Reading mutations in a nanobody against a GFA family protein

The target is a GFA family protein from a Sphingomonadales bacterium, possibly one domain of it.

Target sequence: MTVTKGRCQCRAIEYEFEGKPKWVMHCHCEDCRRAVSSAVATYIGVDIGQFRYLKGEPSIYESSPGVKRYFCATCGSPMAYAGARWPREVHLFHGTLEQPSRWPPTGHAYIAERVGWFDVHDDLPRFEKTARQRCAADEKGTARLSGC

Starting nanobody: QVQLVESGGGLVQAGGSLRLSCAASGRTSSITATGWFRQAPGKEREFVAAIIVATRDTYYADSVKGRFTISRDNAKNTVYLQMNSLKPEDTAVYYCAAASGSIDDVADPEEYNYWGQGTQVTVSS

The two are predicted to dock like this:
């Protein structure tokens, strides 16, 4: 089983996940750009069962109902995102990987929000929004994590 | 292998508060979720609350929402259940449970691999 490791800049937070990520995407949306203070945010989506902290735990900013943004309170590194529409997933910022070349992105989300001077020359698919299915807000019981 | 030890149970008057603790030891890095369940005499075990390690998302049974809070202290490998505004119907043995690996329904006791011995909570009027 493949193990992938990541960390914040200061190593106060270290994590790993087992196996393949569910997806890897560039996101051009404004909220994602603000979350990392960069022209694009590249994410790795993993299932909560694949993921574990090895050291420490990030602080949380709840930017809106059902949206958690994780960061290292010691060094400021943005670490991850989780949204209520993705109850089984934690979305890691690609820049936190120890070996970033292992999991290249497979596409671009929210391409219409791309900063005009920022253009990646690749043949990857471009999507107007997310390429991923979202969970309906009206799921049976709040405890159910399956079906997404 | 994970071992769970509950503490903090006791006798309290209605309207009072208790804080339960669940200390985990062993291979705690494998835990995906920790939950609290309870069982009153003559009743089936019921879900109370759960917390997901990766996200710290929390889930509550409708009967306890707004009164109970689940939280986690990562450094101590301990999960807490803060129980406020206690009612006589909250009287039960409270069990801590932990799941490893993938989990589909945090309220389903069959999803949980490890269980504590339970702690008695008694709420008198």
């Amino acid at each position: 089983m493949t193990v992938t490791k990541g960390r914040c800049q200061c190593r106060a937070i270290e994590y790993e996940f087992e196996g393949k990520p569910k997806w890897v995407m560039h996101c051009h949306c404004e909220d994602c750009r603000r979350a990392v203070s960069s022209a694009v945010a590249t994410y790795i989506g993993v299932d909560i069962g694949q993921f574990r902290y090895l050291k420490g735990e990030p602080s949380i900013y709840e930017s809106s109902p059902g949206v958690k943004r994780y960061f290292c309170a010691t060094c400021g590194s943005p670490m991850a995102y989780a949204g209520a529409r993705w109850p089984r997933e934690v979305h890691l910022f690609h820049g936190t990987l120890e070996q970033p070349s292992r999991w290249p992105p497979t596409g671009h989300a929210y391409i219409a929000e791309r900063v005009g001077w920022f253009d990646v020359h690749d043949d990857l698919p471009r999507f107007e929004k997310t390429a991923r299915q979202r969970c309906a807000a009206d799921e049976k019981g709040t405890a159910r994590l399956s079906g997404c | 292998q994970v071992q769970l030890v509950e503490s903090g149970g006791g006798l309290v008057q209605a309207g009072g508060s208790l804080r339960l603790s669940c200390a985990a030891s062993g291979r705690t890095s494998s835990i995906t979720a920790t939950g609290w369940f309870r069982q009153a005499p003559g009743k089936e075990r019921e879900f109370v609350a759960a917390i997901i390690v990766a996200t710290r998302d929390t889930y509550y049974a409708d009967s306890v929402k707004g009164r109970f809070t689940i939280s986690r202290d990562n450094a101590k490998n301990t999960v807490y259940l803060q129980m406020n505004s206690l009612k006589p119907e909250d009287t039960a043995v409270y069990y801590c449970a932990a799941a490893s690996g993938s989990i589909d329904d945090v309220a389903d006791p069959e999803e949980y691999n490890y269980w504590g011995q339970g702690t008695q909570v008694t709420v008198s009027s």

The site combines a short helix at target I48, strands bearing K68 and Y70, and loops around E57, R88 and L145. Numbering is sequential along each chain, with no antibody scheme. All structures and binding effects here are computed, and none is measured. Each variant mutates the reference, the best binder so far, and target residues are labelled as such.

We begin with T32A+D57Q+G101Y. T32 rests on target I48, D57 forms a salt bridge with target K68, and G101 grazes target G49. Predicted binding deteriorates sharply. No reliable pose emerges, so we cannot tell which mutation is responsible.

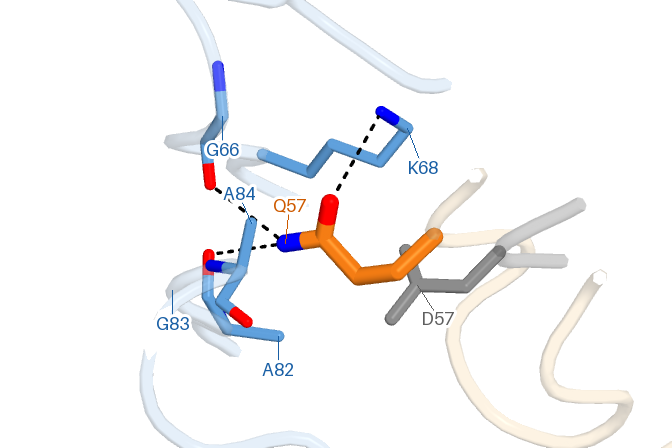
D57Q beside target K68 and A82, with the old side chain gray, the new one orange and target residues blue. Each close-up shows one of several predicted models, with close polar atoms joined by dashes; the discussion ignores those that don't recur across predictions.

I103P+D104R alters CDR3, where I103 skims target I48, R88 and L145, and D104 pairs with target R88 and makes a backbone hydrogen bond to target L145. The pair appears beneficial to predicted binding and becomes the reference. P103 packs against target I48, while R104 keeps the backbone bond and lies against target R88 despite their like charges. S102 gains hydrogen bonds to target D47 and, through its backbone, target R88. Proline may stiffen the loop in a useful shape, though neither mutation is tested alone.

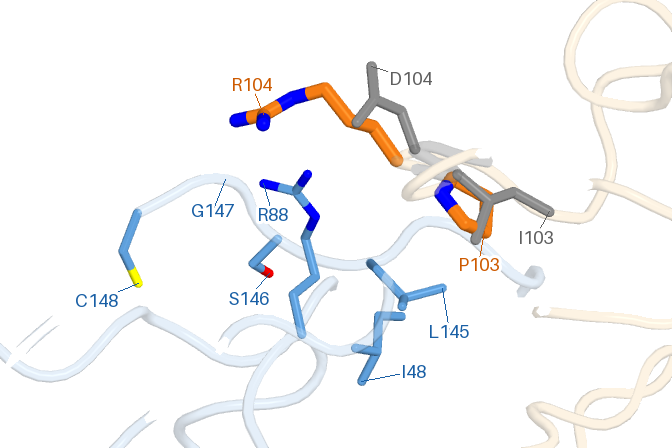
I103P+D104R near target I48, R88 and L145.

In G101Y+S102T, the glycine hardly reaches target G49, and the serine bonds to target D47 and R88. This presumably makes the binder far inferior to the reference in predicted binding. Y101 finds no stable partner, and T102 keeps its bond to target D47 but loses those to target R88. Added bulk may displace the loop.

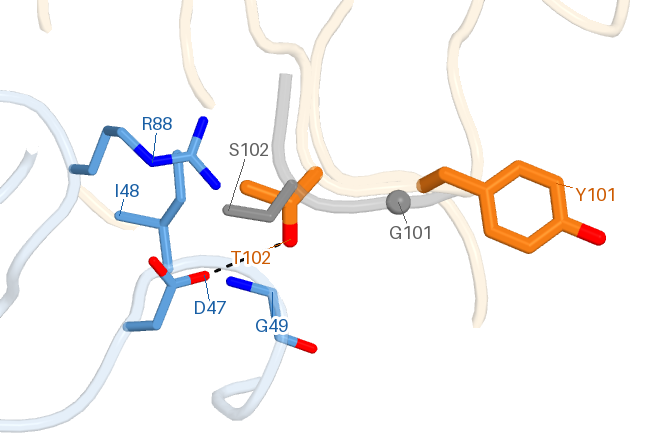
G101Y+S102T near target D47, I48, G49 and R88.

S29D+D57E changes a serine at the fringe of target R52 and the aspartate paired with target K68. The variant is predicted to engage the target much less strongly than the reference, and has no dependable pose. Glutamate preserves the charge, so its extra length, or the new acid at 29, may be at fault.

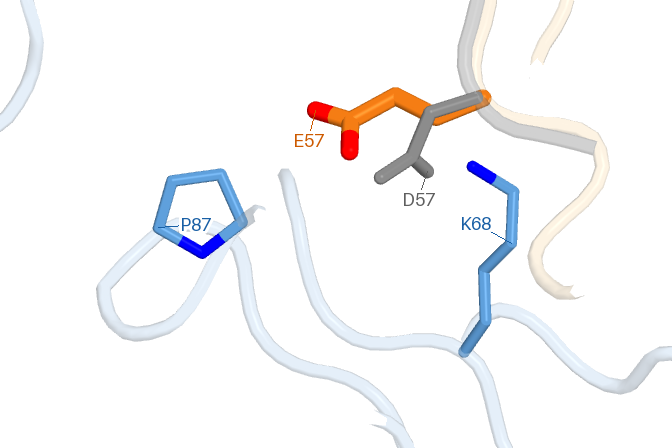
D57E, laid onto the reference pose, near target K68 and P87.

S102F+R104D replaces the serine bonded to target D47 and R88 and the arginine lying against target R88. Predicted affinity is far lower, with no settled pose. The starting design accommodates D104, so suspicion falls on phenylalanine, whose side chain cannot make serine's hydrogen bonds.

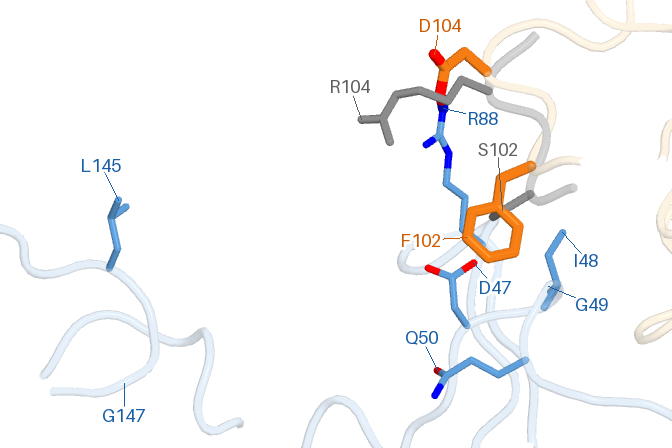
S102F+R104D near target D47, R88 and L145.

Y59D+G101S involves a tyrosine resting on target A143 and L145 and the glycine near target G49. Against the reference, it places far lower for predicted binding. D59 reaches target R144 and the backbone of target L145, while S101 holds nothing steadily. R104's backbone bond shifts from target L145 to G147, suggesting that this loop sits differently without the aromatic ring.

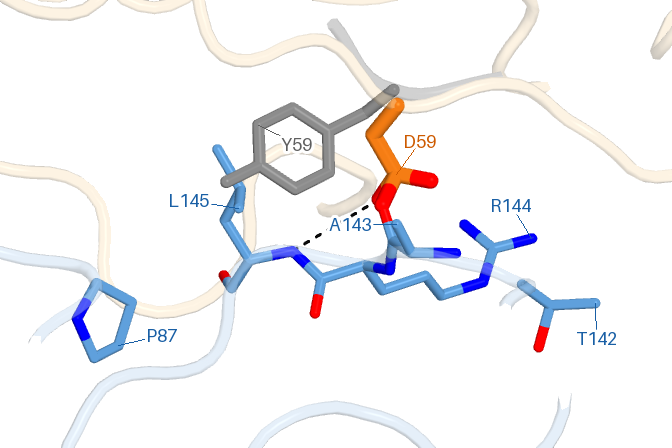
Y59D near target A143, R144 and L145.

Next is D57F+R104G+D105Y, where D57 pairs with target K68, R104 meets target R88 and L145, and D105 touches target R144. Modelled binding deteriorates. F57 spreads across target G66, K68 and A82 to A84, G104 retains the backbone bond to target L145, and Y105 lies on target A143 and R144. The extra packing apparently cannot repay the lost salt bridge and contacts with target R88.

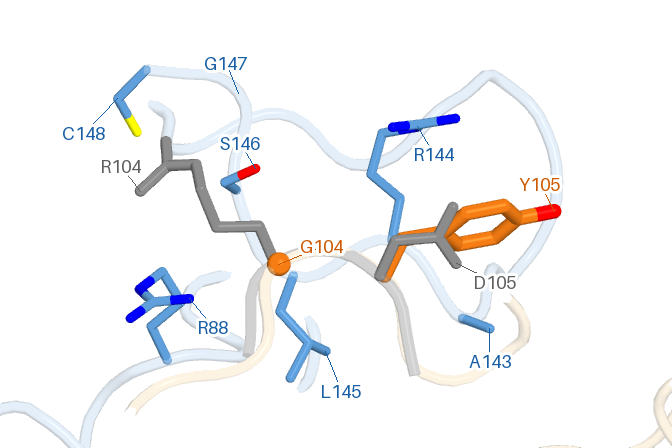
R104G+D105Y near target R88 and A143 to L145.

I52L+Y59D+R104E changes residues touching target I48, target A143 and L145, and target R88 and L145, respectively. The combination appears highly detrimental to predicted binding. L52 still meets target I48, but D59 has no lasting contact, E104 only brushes target R88, and V106 loses its backbone bond to target A143. Opposite charges evidently do not guarantee a salt bridge.

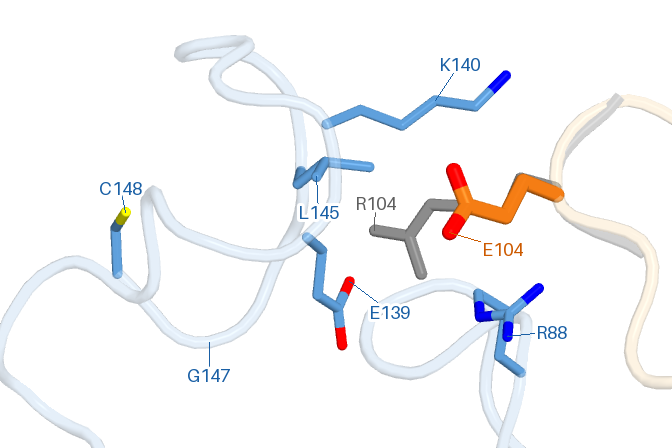
R104E near target R88 and L145.

With I52A+S102R+R104S, the original residues contact target I48, target D47 and R88, and target R88 and L145, in that order. The binder is expected to bind far worse than the reference, and no trustworthy pose results. Alanine may leave target I48 exposed, or arginine may crowd the serine's position.

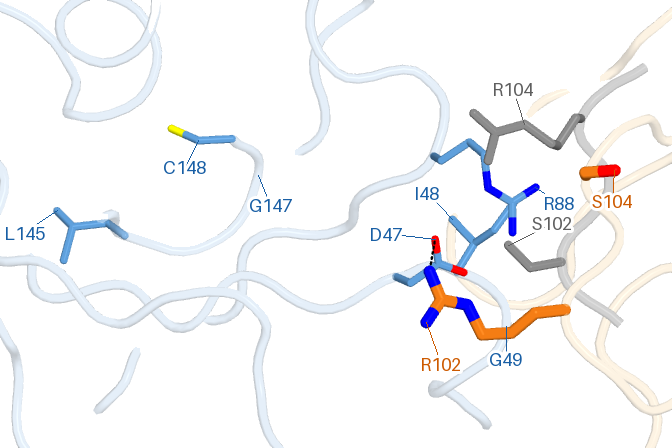
S102R+R104S near target D47, R88 and L145.

A54L+S102Y+D105P replaces an alanine against target I48 and F51, the serine bonded to target D47 and R88, and an aspartate beside target R144. The variant is modelled to engage the target far less strongly. Its pose is uncertain, so crowding at 54 or 102 and backbone strain from proline are only guesses.

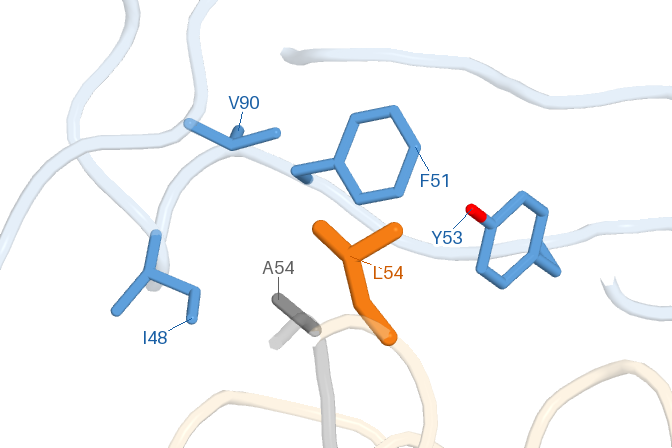
A54L near target I48, F51, Y53 and V90.

T55L+D57N changes CDR2, where T55 touches target A82 and bonds through its backbone to target Y70, and D57 pairs with target K68. Predicted affinity is higher, and this becomes the reference. L55 keeps the backbone bond and reaches target I48, E89 and V90. N57 hydrogen-bonds to target K68, as does the backbone of R56. Leucine plausibly fills a hydrophobic patch while asparagine preserves a short polar link.

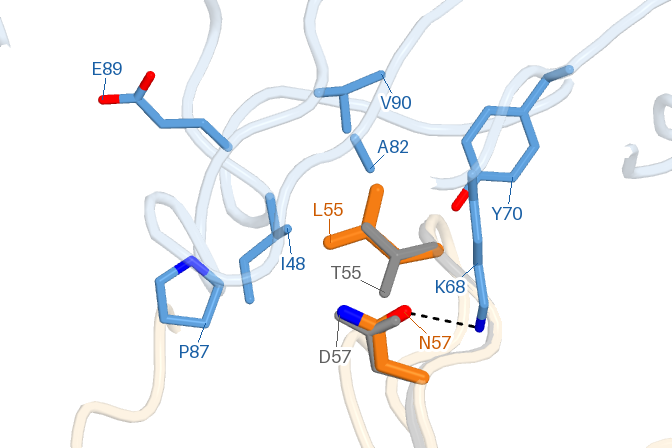
T55L+D57N near target I48, K68, Y70 and V90.

In Y59F+P103G, the tyrosine now only grazes target P87, while the proline meets target I48 and bonds through its backbone to target R88. The variant falls far below the reference for predicted binding and lacks a reliable pose. Glycine may loosen CDR3, although the missing tyrosine hydroxyl could also matter.

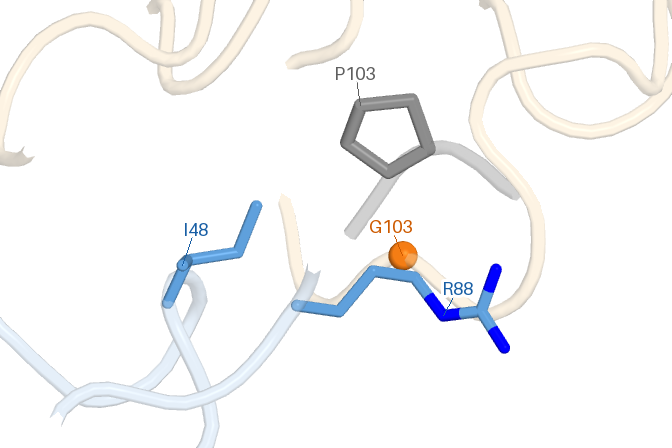
P103G near target I48 and R88.

S29L+S30R+T34M alters CDR1, where S29 skims target R52 and the other two have no stable contact. Predicted binding improves, and the variant becomes the reference. The backbone of L29 bonds to target R52, and R30 forms a salt bridge with target E18, despite lying near the positive target R52. M34 has no steady target contact. The new polar links probably extend the interface.

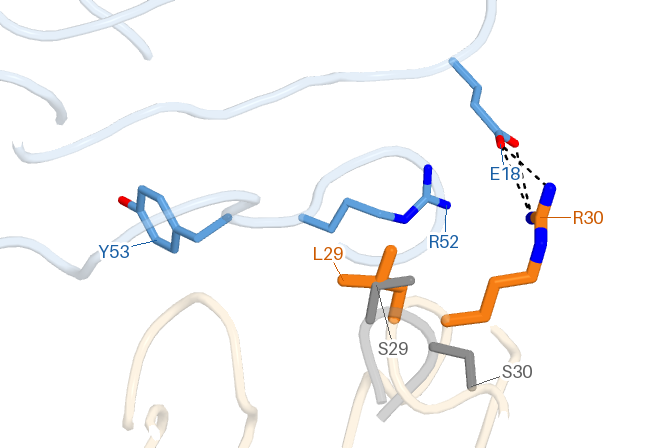
S29L+S30R near target E18, R52 and Y53.

R30S+P103S replaces the arginine paired with target E18 and the proline whose backbone bonds to target R88. It appears strongly detrimental to predicted binding. S30 loses the salt bridge, and the backbone bonds from both 102 and 103 to target R88 disappear. This fits a role for proline in shaping the loop, though the two effects cannot be separated.

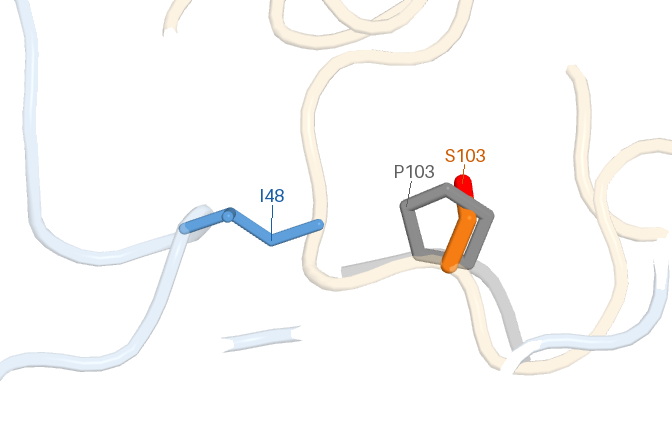
P103S near target I48.

L55V+N57I changes the leucine on target I48 and V90 and the asparagine bonded to target K68. The modelled binder is far inferior to the reference. V55 touches target Y70, A82 and V90 but falls short of target I48. I57 merely leans on target K68, and R56 loses its backbone bond to that lysine. Shorter reach and lost hydrogen bonds probably both contribute.

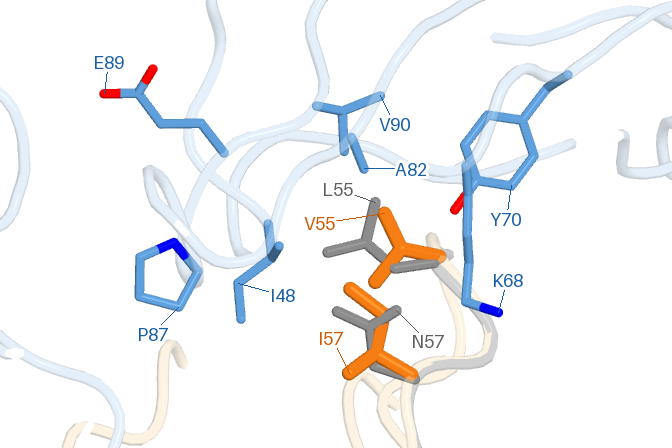
L55V+N57I near target I48, K68, Y70 and V90.

In R56T+N57Y, the arginine pairs with target E57, rests on target I60 and bonds to target P58 and K68, while the asparagine also bonds to target K68. The variant is expected to engage the target much less strongly. T56 retains only target I60, and Y57 lies against target K68 without a hydrogen bond. Packing alone seems a poor substitute for this polar network.

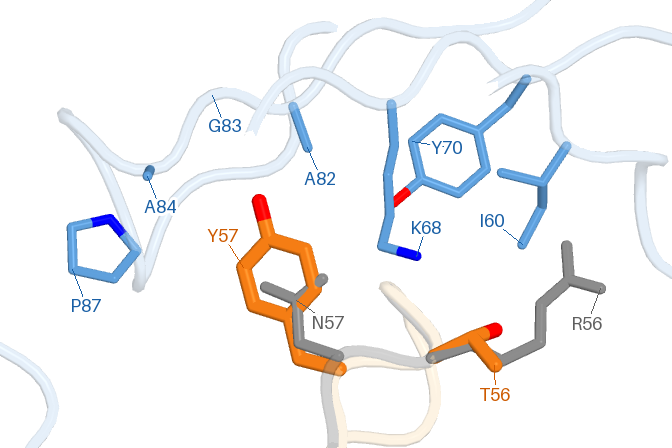
R56T+N57Y near target I60, K68 and Y70.

L55T+S102F replaces the leucine on target I48 and V90 and the serine bonded to target D47 and R88. Predicted affinity is far lower, with no credible pose. Earlier references accommodate T55, so phenylalanine is again the likelier cause.

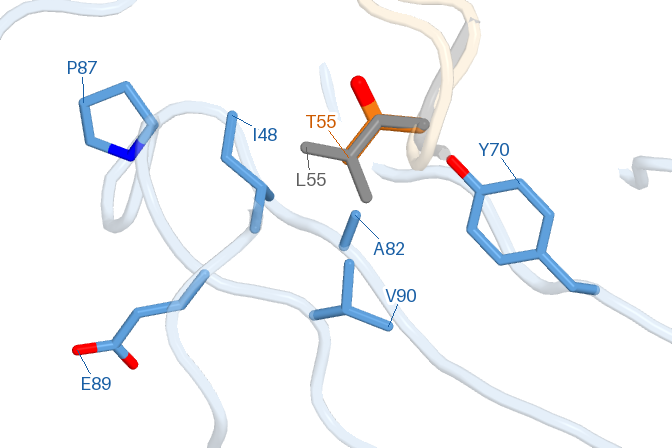
L55T near target I48, Y70 and V90.

The best design overall carries S29L+S30R+T34M+T55L+D57N+I103P+D104R. It is predicted to bind far better than the start, with a confidently modelled interface.

Final sequence: QVQLVESGGGLVQAGGSLRLSCAASGRTLRITAMGWFRQAPGKEREFVAAIIVALRNTYYADSVKGRFTISRDNAKNTVYLQMNSLKPEDTAVYYCAAASGSPRDVADPEEYNYWGQGTQVTVSS

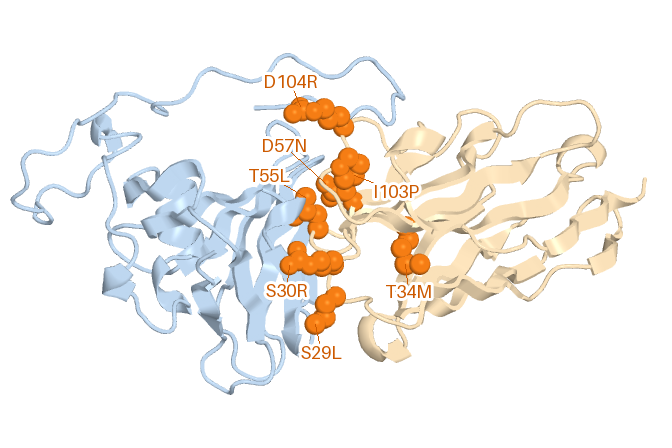
The final complex, with the target pale blue, the binder pale orange and side chains that differ from the start as orange spheres.

Because mutations always come in groups, what this target wants remains an inference. In CDR2, the predictions favor hydrophobic I52 and L55 against target I48, small A54 against target F51, R56 reaching target E57, and a short polar side chain at 57 for target K68. In CDR1, they favor R30 opposite target E18. In CDR3, they favor S102 for target D47 and R88, followed by P103 and R104. Target A143 to L145 is held by Y59, V106 and backbone bonds from 104 and 106.

The predictions argue against enlarging G101 or S102, putting flexible residues at 103, and placing longer or hydrophobic side chains at 57 or aspartate at 59. They also caution against choosing residue 104 by charge alone.